# Designing a minibinder against a DUF2622 protein

The target is a DUF2622 domain-containing protein from Pseudomonadota, and the sequence used may be only one domain of it.

Target sequence: MANFTVRVELHNASSNDYENLHERMEAADFSRTITTTSGEVYHLPNAEYSYSGNKTIEYVRDLARDTAKRVKPNPAILVTKSDGTRRWSGLDED

The binder is an 85-residue minibinder with three helices.

Starting design: SAAQQEALRKRSRAIIAKIRKSGSVDKKDYEKARRYFYATRKALRDAGPGSPNAPEMKRLIAALGEFVFRYKAMEAKRQGLQANQ

A model of the two together, with the target as the first chain:
């Protein structure tokens, strides 16, 4: 089981486009929150997502790209595979 | 993890109870319900149909889905997006 952090930037997008993106990404198993092993939930920064699954980084990149393309053409996608640990500051608890 | 899945179920039960008590779904509650809806669907897929928590997850998915659809229908009416054209 691997964890991925995904950043998406839409070009020439309205706030409504980002709302559409968030719902479509959630439907594709990209979460706008991070959940600790003890069950605490924190909100990721805007247009960042977490994906958990036994998948390659290329699979996750392609899924994120294909999902975001349904909202706006040519989305910018960056995927980083976690080596098991992520650290944060300043995130709102759910 | 088991703790993460239990927390999801607890949060799902809480938001359902809140919405039922208030009788309405505002945008913040909609966004929580939508998030928990998709997360619980994934949890059910991962756990499989034989999981002891599967019956509750199915009930949570149904209730959360109802609130998500209710909010979207209400929003469409407010914006005048009904299919008149």
């Amino acid at each position: 089981m691997a964890n991925f952090t995904v950043r998406v930037e839409l070009h020439n997008a309205s706030s409504n486009d980002y709302e559409n993106l968030h719902e479509r990404m959630e439907a594709a198993d990209f979460s706008r929150t991070i959940t600790t092993t003890s069950g605490e939930v924190y909100h990721l920064p805007n247009a960042e997502y977490s994906y958990s699954g036994n998948k390659t980084i290329e699979y996750v990149r392609d899924l994120a790209r294909d999902t975001a393309k349904r909202v706006k053409p040519n989305p910018a996608i960056l995927v980083t595979k976690s080596d098991g640990t992520r650290r944060w500051s300043g995130l709102d608890e759910d | 993890s088991a703790a993460q899945q239990e927390a999801l179920r607890k949060r799902s039960r809480a938001i359902i109870a809140k919405i039922r008590k208030s009788g309405s779904v505002d945008k913040k509650d909609y966004e929580k319900a939508r998030r928990y809806f998709y997360a619980t669907r994934k949890a059910l897929r991962d756990a499989g149909p034989g999981s002891p928590n599967a019956p509750e997850m199915k009930r949570l998915i149904a209730a959360l889905g109802e609130f998500v659809f209710r909010y979207k229908a209400m929003e469409a009416k407010r914006q005048g997006l009904q299919a008149n054209q």

The site includes a target helix carrying Glu19, Glu23, Glu26 and Ala27, the following loop with Asp29, a stretch of strands and loop from Thr35 to Val41, and Asp94 at the end of the chain. All structures and binding effects described here are computed, and none is measured.

Each mutant is made from the running best, initially the starting design, and compared with it. Every replacement is in the binder.

## The acidic residues and their surroundings

What happens when Lys72, in the third helix, changes to Leu?

Prediction: The mutant is a far poorer predicted binder. Lys72 forms a salt bridge with target Glu23, and with Leu the binder has no reliable placement. Leucine cannot pair with a carboxylate, so the lost charge is a likely cause.

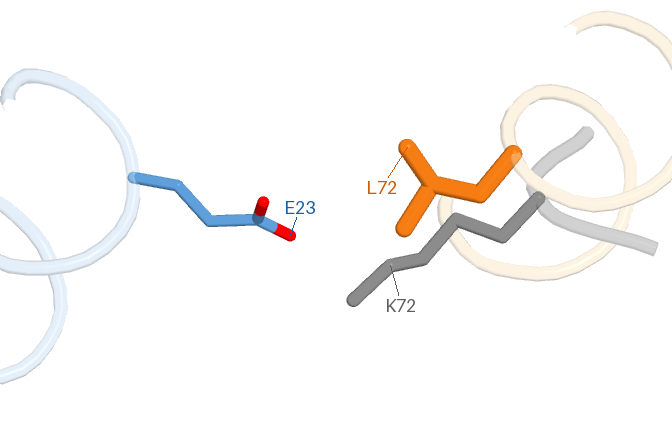
Lys72 to Leu beside target Glu23, with the old side chain gray, the new one orange and the target's residues blue. Dashes in these pictures mark polar contacts in a single prediction; the text follows the consensus of the predictions, so the two can differ.

How does Lys32 to Gly, in the second helix, fare?

Prediction: Predicted affinity falls sharply. Lys32 only grazes target Asp94, yet the mutant has no dependable docking position. So slight a contact hardly explains this, though a positive charge near Asp94 may matter even without a close pairing.

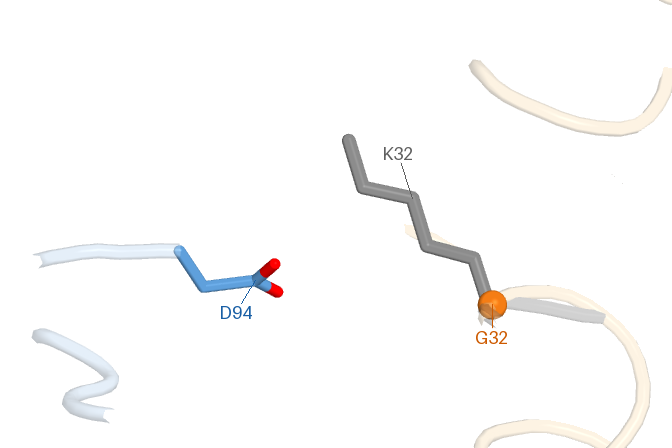
Lys32 to Gly near target Asp94, with the mutant laid onto the earlier design's pose.

Farther along that helix, what does Lys42 to Leu do?

Prediction: It ranks far lower. Lys42 rests against target Asp29, whereas the Leu mutant cannot be placed with confidence. A flexible, positive side chain probably suits this acidic loop better than a branched hydrocarbon.

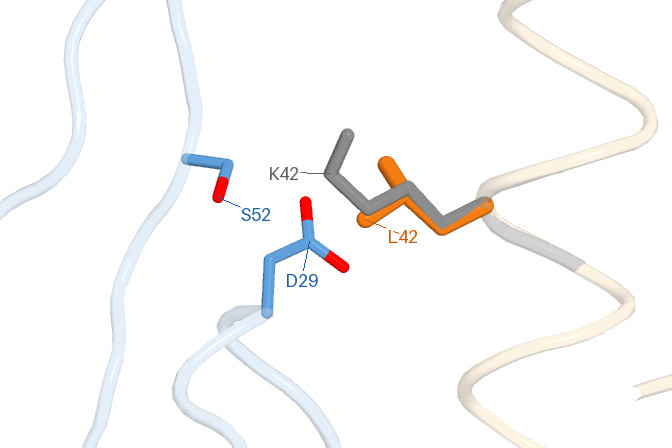
Lys42 to Leu with target Asp29 and Ser52, the mutant overlaid on the earlier pose.

What follows from combining Ser1 to Ala, Tyr30 to Glu, Arg34 to Gln and Arg35 to Phe?

Prediction: The modelled interface deteriorates severely, and no trustworthy arrangement emerges. In the running best, Ser1 brushes target Thr37 and Tyr30 hydrogen-bonds to target Glu23. Arg34 lies against Glu23 and pairs with target Glu26, while Arg35 leans on target Thr33 and pairs with Asp94. Removing two positive charges and adding a negative one plausibly suits this acidic surface badly, but no single replacement can be blamed.

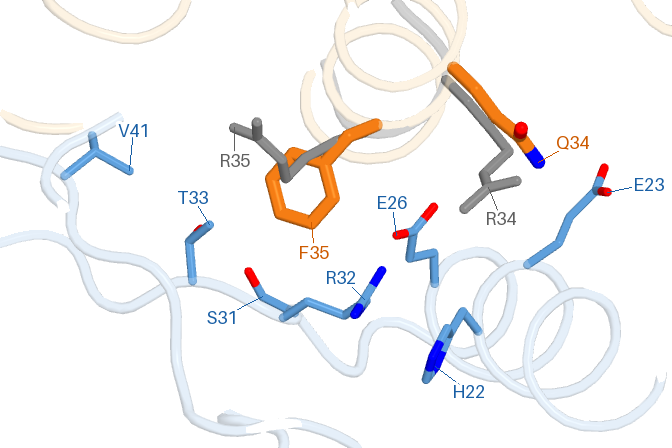
Arg35 to Phe and Arg34 to Gln, overlaid on the earlier pose, among target residues including Glu23, Glu26 and Thr33.

What is the effect of Tyr38 to Gly, in the second helix?

Prediction: The replacement is expected to hurt greatly. Tyr38 lies against Glu26 and Ala27 of the target helix, and with Gly the binding position becomes uncertain. Losing the ring's broad contact surface is a likely reason, and glycine may also loosen the binder's helix.

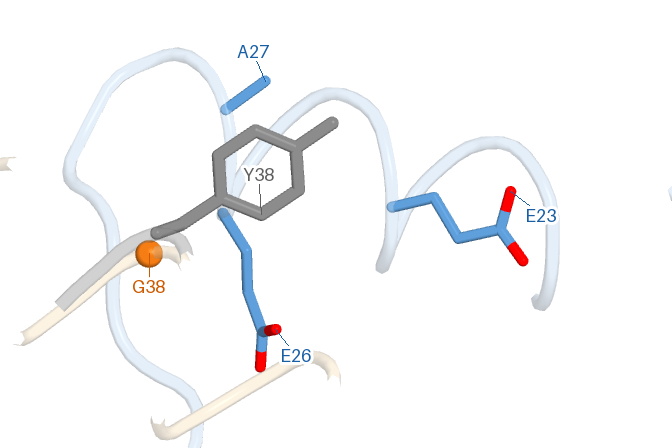
Tyr38 to Gly opposite target Glu23, Glu26 and Ala27.

## Around Thr35, Asp94 and Glu19

In the first helix, how does Gln4 to Arg compare?

Prediction: It ranks about the same, so Gln4 stays. Gln4 hydrogen-bonds to the backbone of target Thr35 and Thr36 and sits against both, as well as Thr37. Arg keeps only the bond and packing at Thr35, which suggests that the other contacts can be spared.

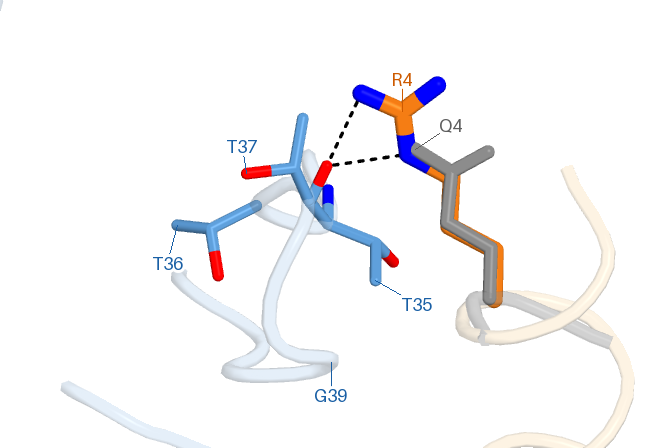
Gln4 to Arg beside target Thr35, Thr36, Thr37 and Gly39.

Back in the second helix, what comes of Lys32 to Glu?

Prediction: This is a much poorer predicted binder. The light touch of Lys32 on target Asp94 gives way to a complex with no well-defined geometry. Glu and Gly both remove the positive charge, which points to electrostatics, and Glu could also repel Asp94.

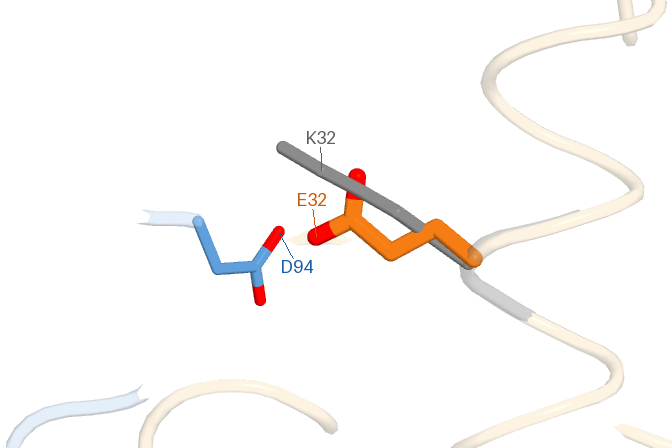
Lys32 to Glu near target Asp94, with the mutant set on the earlier design's pose.

What about the neighboring position, with Glu31 to Arg?

Prediction: Predicted affinity rises, and Arg31 enters the running best. Glu31 has no lasting target contact, but Arg31 forms a salt bridge with target Glu19. Binder Arg34 also gains a bridge to Glu19, while binder Lys27 loses its own. Turning a negative charge into a positive one beside this acidic helix probably accounts for the gain.

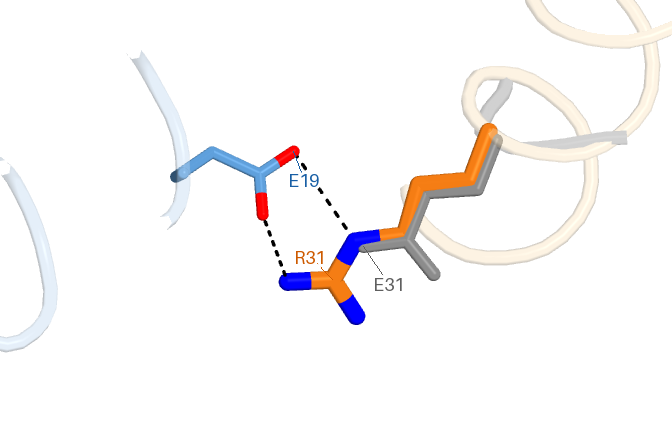
Glu31 to Arg facing target Glu19.

With Arg31 in place, what does Arg35 to Ser do?

Prediction: The mutant ranks much lower. Arg35 contacts target Thr33 and makes a salt bridge with target Asp94, and the Ser mutant finds no convincing fit. Serine is short and uncharged, so this particular design may depend on the arginine's reach and charge.

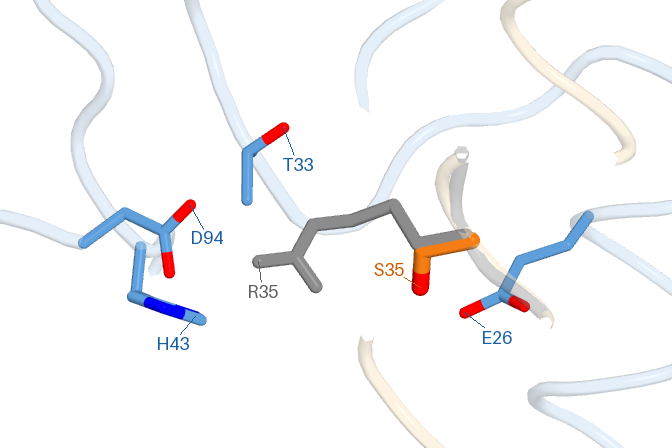
Arg35 to Ser with target Glu26, Thr33, His43 and Asp94, the mutant overlaid on the earlier pose.

## The first and third helices

At the binder's amino terminus, how does Ser1 to Ile fare?

Prediction: Predicted affinity is essentially unchanged, and Ser1 remains. In the running best, Ser1 hydrogen-bonds to the backbone of target Thr37, whereas Ile makes no persistent contact. Binder Lys72 also stops packing against target Glu23. A bond from a mobile chain end may be worth little.

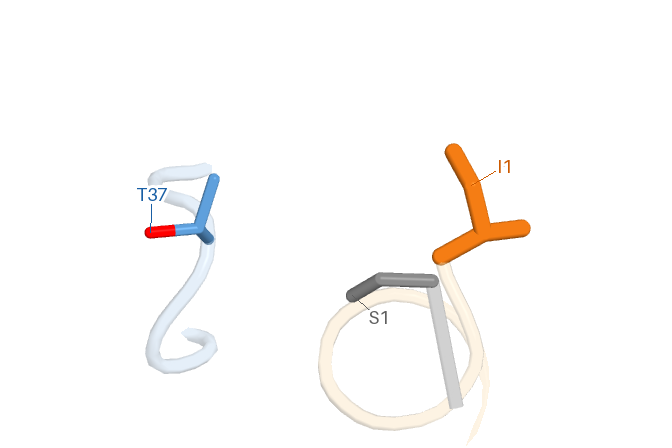
Ser1 to Ile near target Thr37.

What happens with Arg11 to Tyr, in the first helix?

Prediction: The modelled interface deteriorates drastically. Arg11 both lies against target Val41 and pairs with target Asp94, and with Tyr the docking is unresolved. Arginine offers a hydrocarbon stem and a charged tip, and a neutral ring presumably cannot do both jobs.

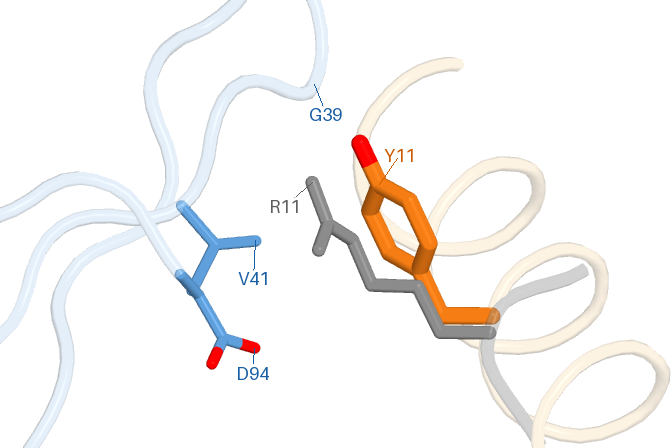
Arg11 to Tyr beside target Gly39, Val41 and Asp94.

How do Gln4 to Met, Arg11 to Ile, Tyr38 to Asp and Lys72 to Tyr perform together?

Prediction: The set is expected to hurt badly, leaving no credible bound arrangement. The original side chains supply the bonds to target Thr35 and Thr36, the packing on target Val41, Glu26 and Ala27, and the salt bridges to target Asp94 and Glu23. The result agrees with the single replacements at binder positions 11, 38 and 72, but their shares cannot be separated.

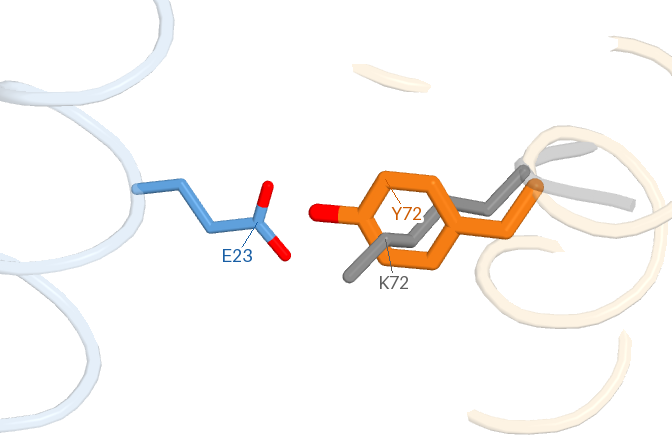
Lys72 to Tyr beside target Glu23, with the mutant laid onto the earlier pose.

Late in the third helix, what is the effect of Leu81 to Lys?

Prediction: The ranking hardly moves, and the replacement is not kept. Neither Leu nor Lys holds a contact with the target. Extra positive charge apparently offers little where it has no partner.

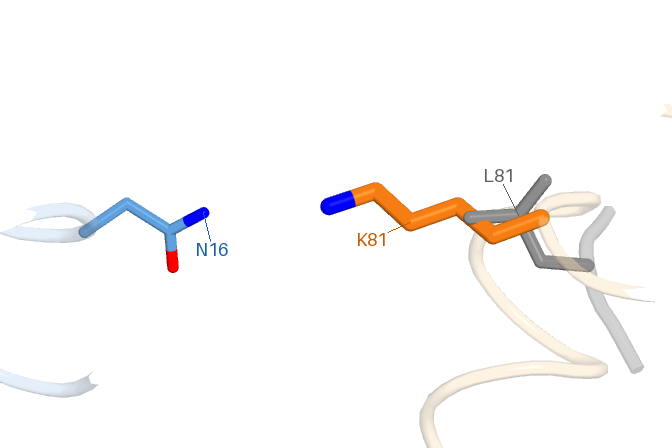
Leu81 to Lys, shown with target Asn16.

What results from Arg11 to Gln, Tyr38 to Arg, Arg45 to Gln and Lys72 to Glu?

Prediction: Predicted affinity drops steeply. Arg11, Arg45 and Lys72 pair with target Asp94, Asp29 and Glu23 respectively, and Tyr38 covers target Glu26 and Ala27. The mutant has no secure position on the target. Losing these charge partners and putting an acid opposite Glu23 probably outweighs anything Arg38 could add, though no replacement is isolated.

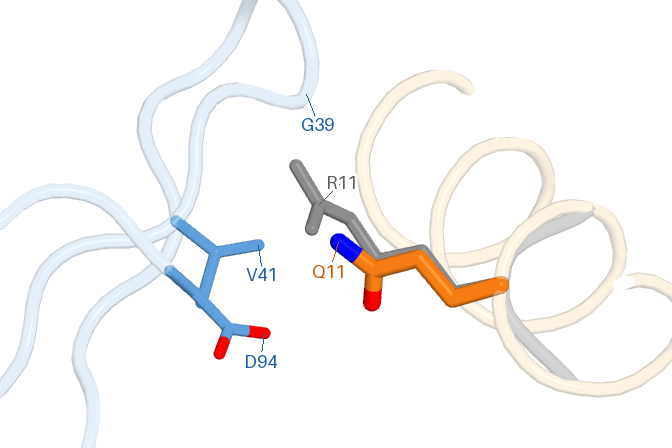
Arg11 to Gln with target Gly39, Val41 and Asp94, the mutant set on the earlier pose.

## Around Ser31, Thr33 and Ser38

How does a mutant with Tyr36 to Phe, Ala39 to Gln, Asp46 to Glu and Leu81 to Lys compare?

Prediction: It is a comparable predicted binder, and the running best stands. Tyr36 hydrogen-bonds to target Asp94, which Phe, lacking the hydroxyl, only skims. Positions 39 and 46 start without stable contacts, but Gln39 bonds to target Ser31 and Glu46 just reaches target Met1. Position 81 still has no partner, and binder Arg34 gains a salt bridge with target Glu23. These gains and losses may cancel, or each may be small.

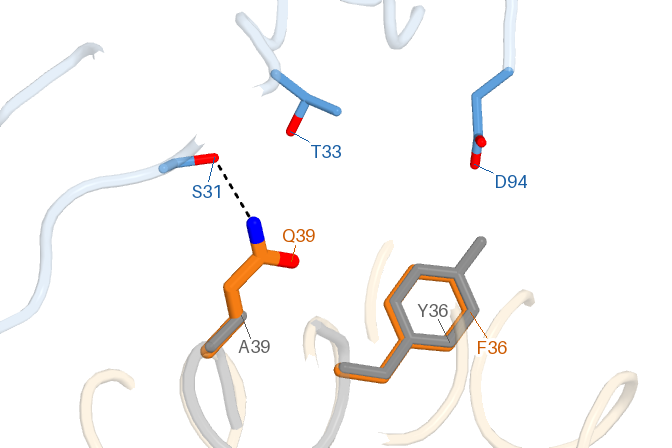
Tyr36 to Phe and Ala39 to Gln with target Ser31, Thr33 and Asp94.

Near the start of the first helix, what does Ala3 to Val do?

Prediction: The modelled interface improves, and Val3 is carried forward. Both Ala and Val sit against target Ser38, so no new partner explains the gain. The larger side chain may simply fit more snugly against this loop.

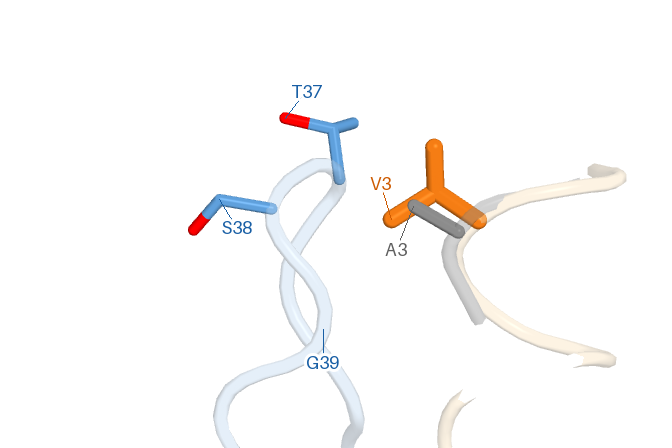
Ala3 to Val beside target Thr37, Ser38 and Gly39.

What follows from Arg35 to Ser together with Phe67 to Ala, Phe69 to Asp and Gln82 to Ser?

Prediction: The mutant ranks higher, and all four replacements join the running best. Ser35 gives up the arginine's contacts with target Thr33 and Asp94 and only lightly meets target Glu26. The three third-helix positions have no regular target contact before or after. Binder Arg41 gains a hydrogen bond to the backbone of target Ala27, while binder Arg34 comes close to the like charge of target Arg32.

The contacts do not readily explain the gain. Arg35 to Ser alone is strongly unfavorable in the earlier design, so its effect seems to depend on the rest of the sequence, which now also includes Val3. The third-helix changes might alter how the helices sit, but none can be credited individually.

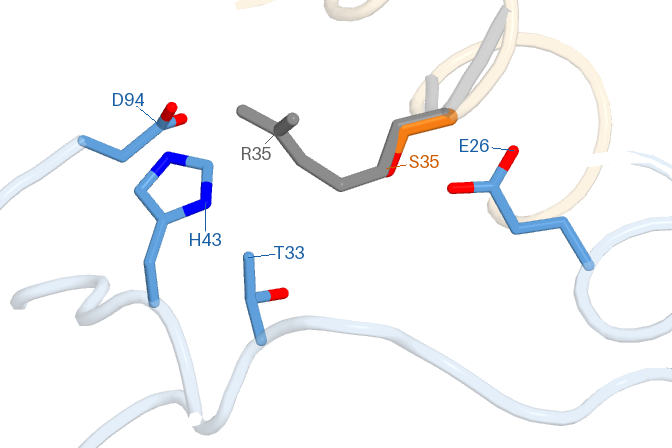
Arg35 to Ser with target Glu26, Thr33, His43 and Asp94.

In the second helix, how does Ala39 to Lys fare?

Prediction: It is expected neither to help nor to hurt, so Ala39 stays. Alanine has no consistent contact, while Lys hydrogen-bonds to target Ser31 and Thr33. As with Gln39, new bonds bring no evident benefit, perhaps because they merely replace bonds to water.

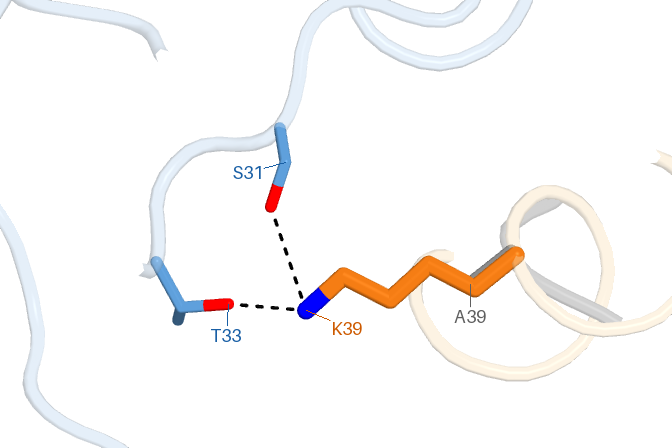
Ala39 to Lys beside target Ser31 and Thr33.

## What this target wants from a binder

The overall best carries Ala3 to Val, Glu31 to Arg, Arg35 to Ser, Phe67 to Ala, Phe69 to Asp and Gln82 to Ser. It ranks far higher than the starting design, and its interface is predicted with confidence.

Final design: SAVQQEALRKRSRAIIAKIRKSGSVDKKDYRKARSYFYATRKALRDAGPGSPNAPEMKRLIAALGEAVDRYKAMEAKRQGLSANQ

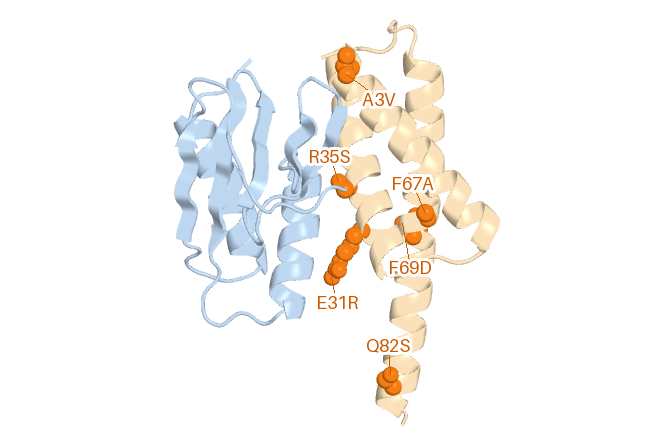
The whole final complex, with the target pale blue, the binder pale orange and side chains that differ from the start as orange spheres.

The predictions favor long, positive side chains placed against the target's acids. Binder Arg31 and Arg34 pair with Glu19, Arg34 also with Glu26, Lys72 with Glu23, Arg45 with Asp29 and Arg11 with Asp94. They also favor lysine at binder positions 32 and 42, although neither forms a salt bridge. Single replacements support positions 11, 31, 32, 42 and 72, while Arg34 and Arg45 are changed only in combinations.

Among uncharged binder residues, the models favor the ring of Tyr38 over target Glu26 and Ala27, and Val over Ala at position 3 against target Ser38. Tyr30 and Tyr36 add hydrogen bonds to target Glu23 and Asp94, with their separate value unresolved. Binder positions 1, 4, 39 and 81 tolerate the alternatives tried.

The predictions argue against removing or reversing the charge at binder positions 11, 32, 42 and 72, and against stripping away the Tyr38 side chain. Extra hydrogen bonds or unpartnered charges need not help, and Ser35 is favored only in the company of the other changes.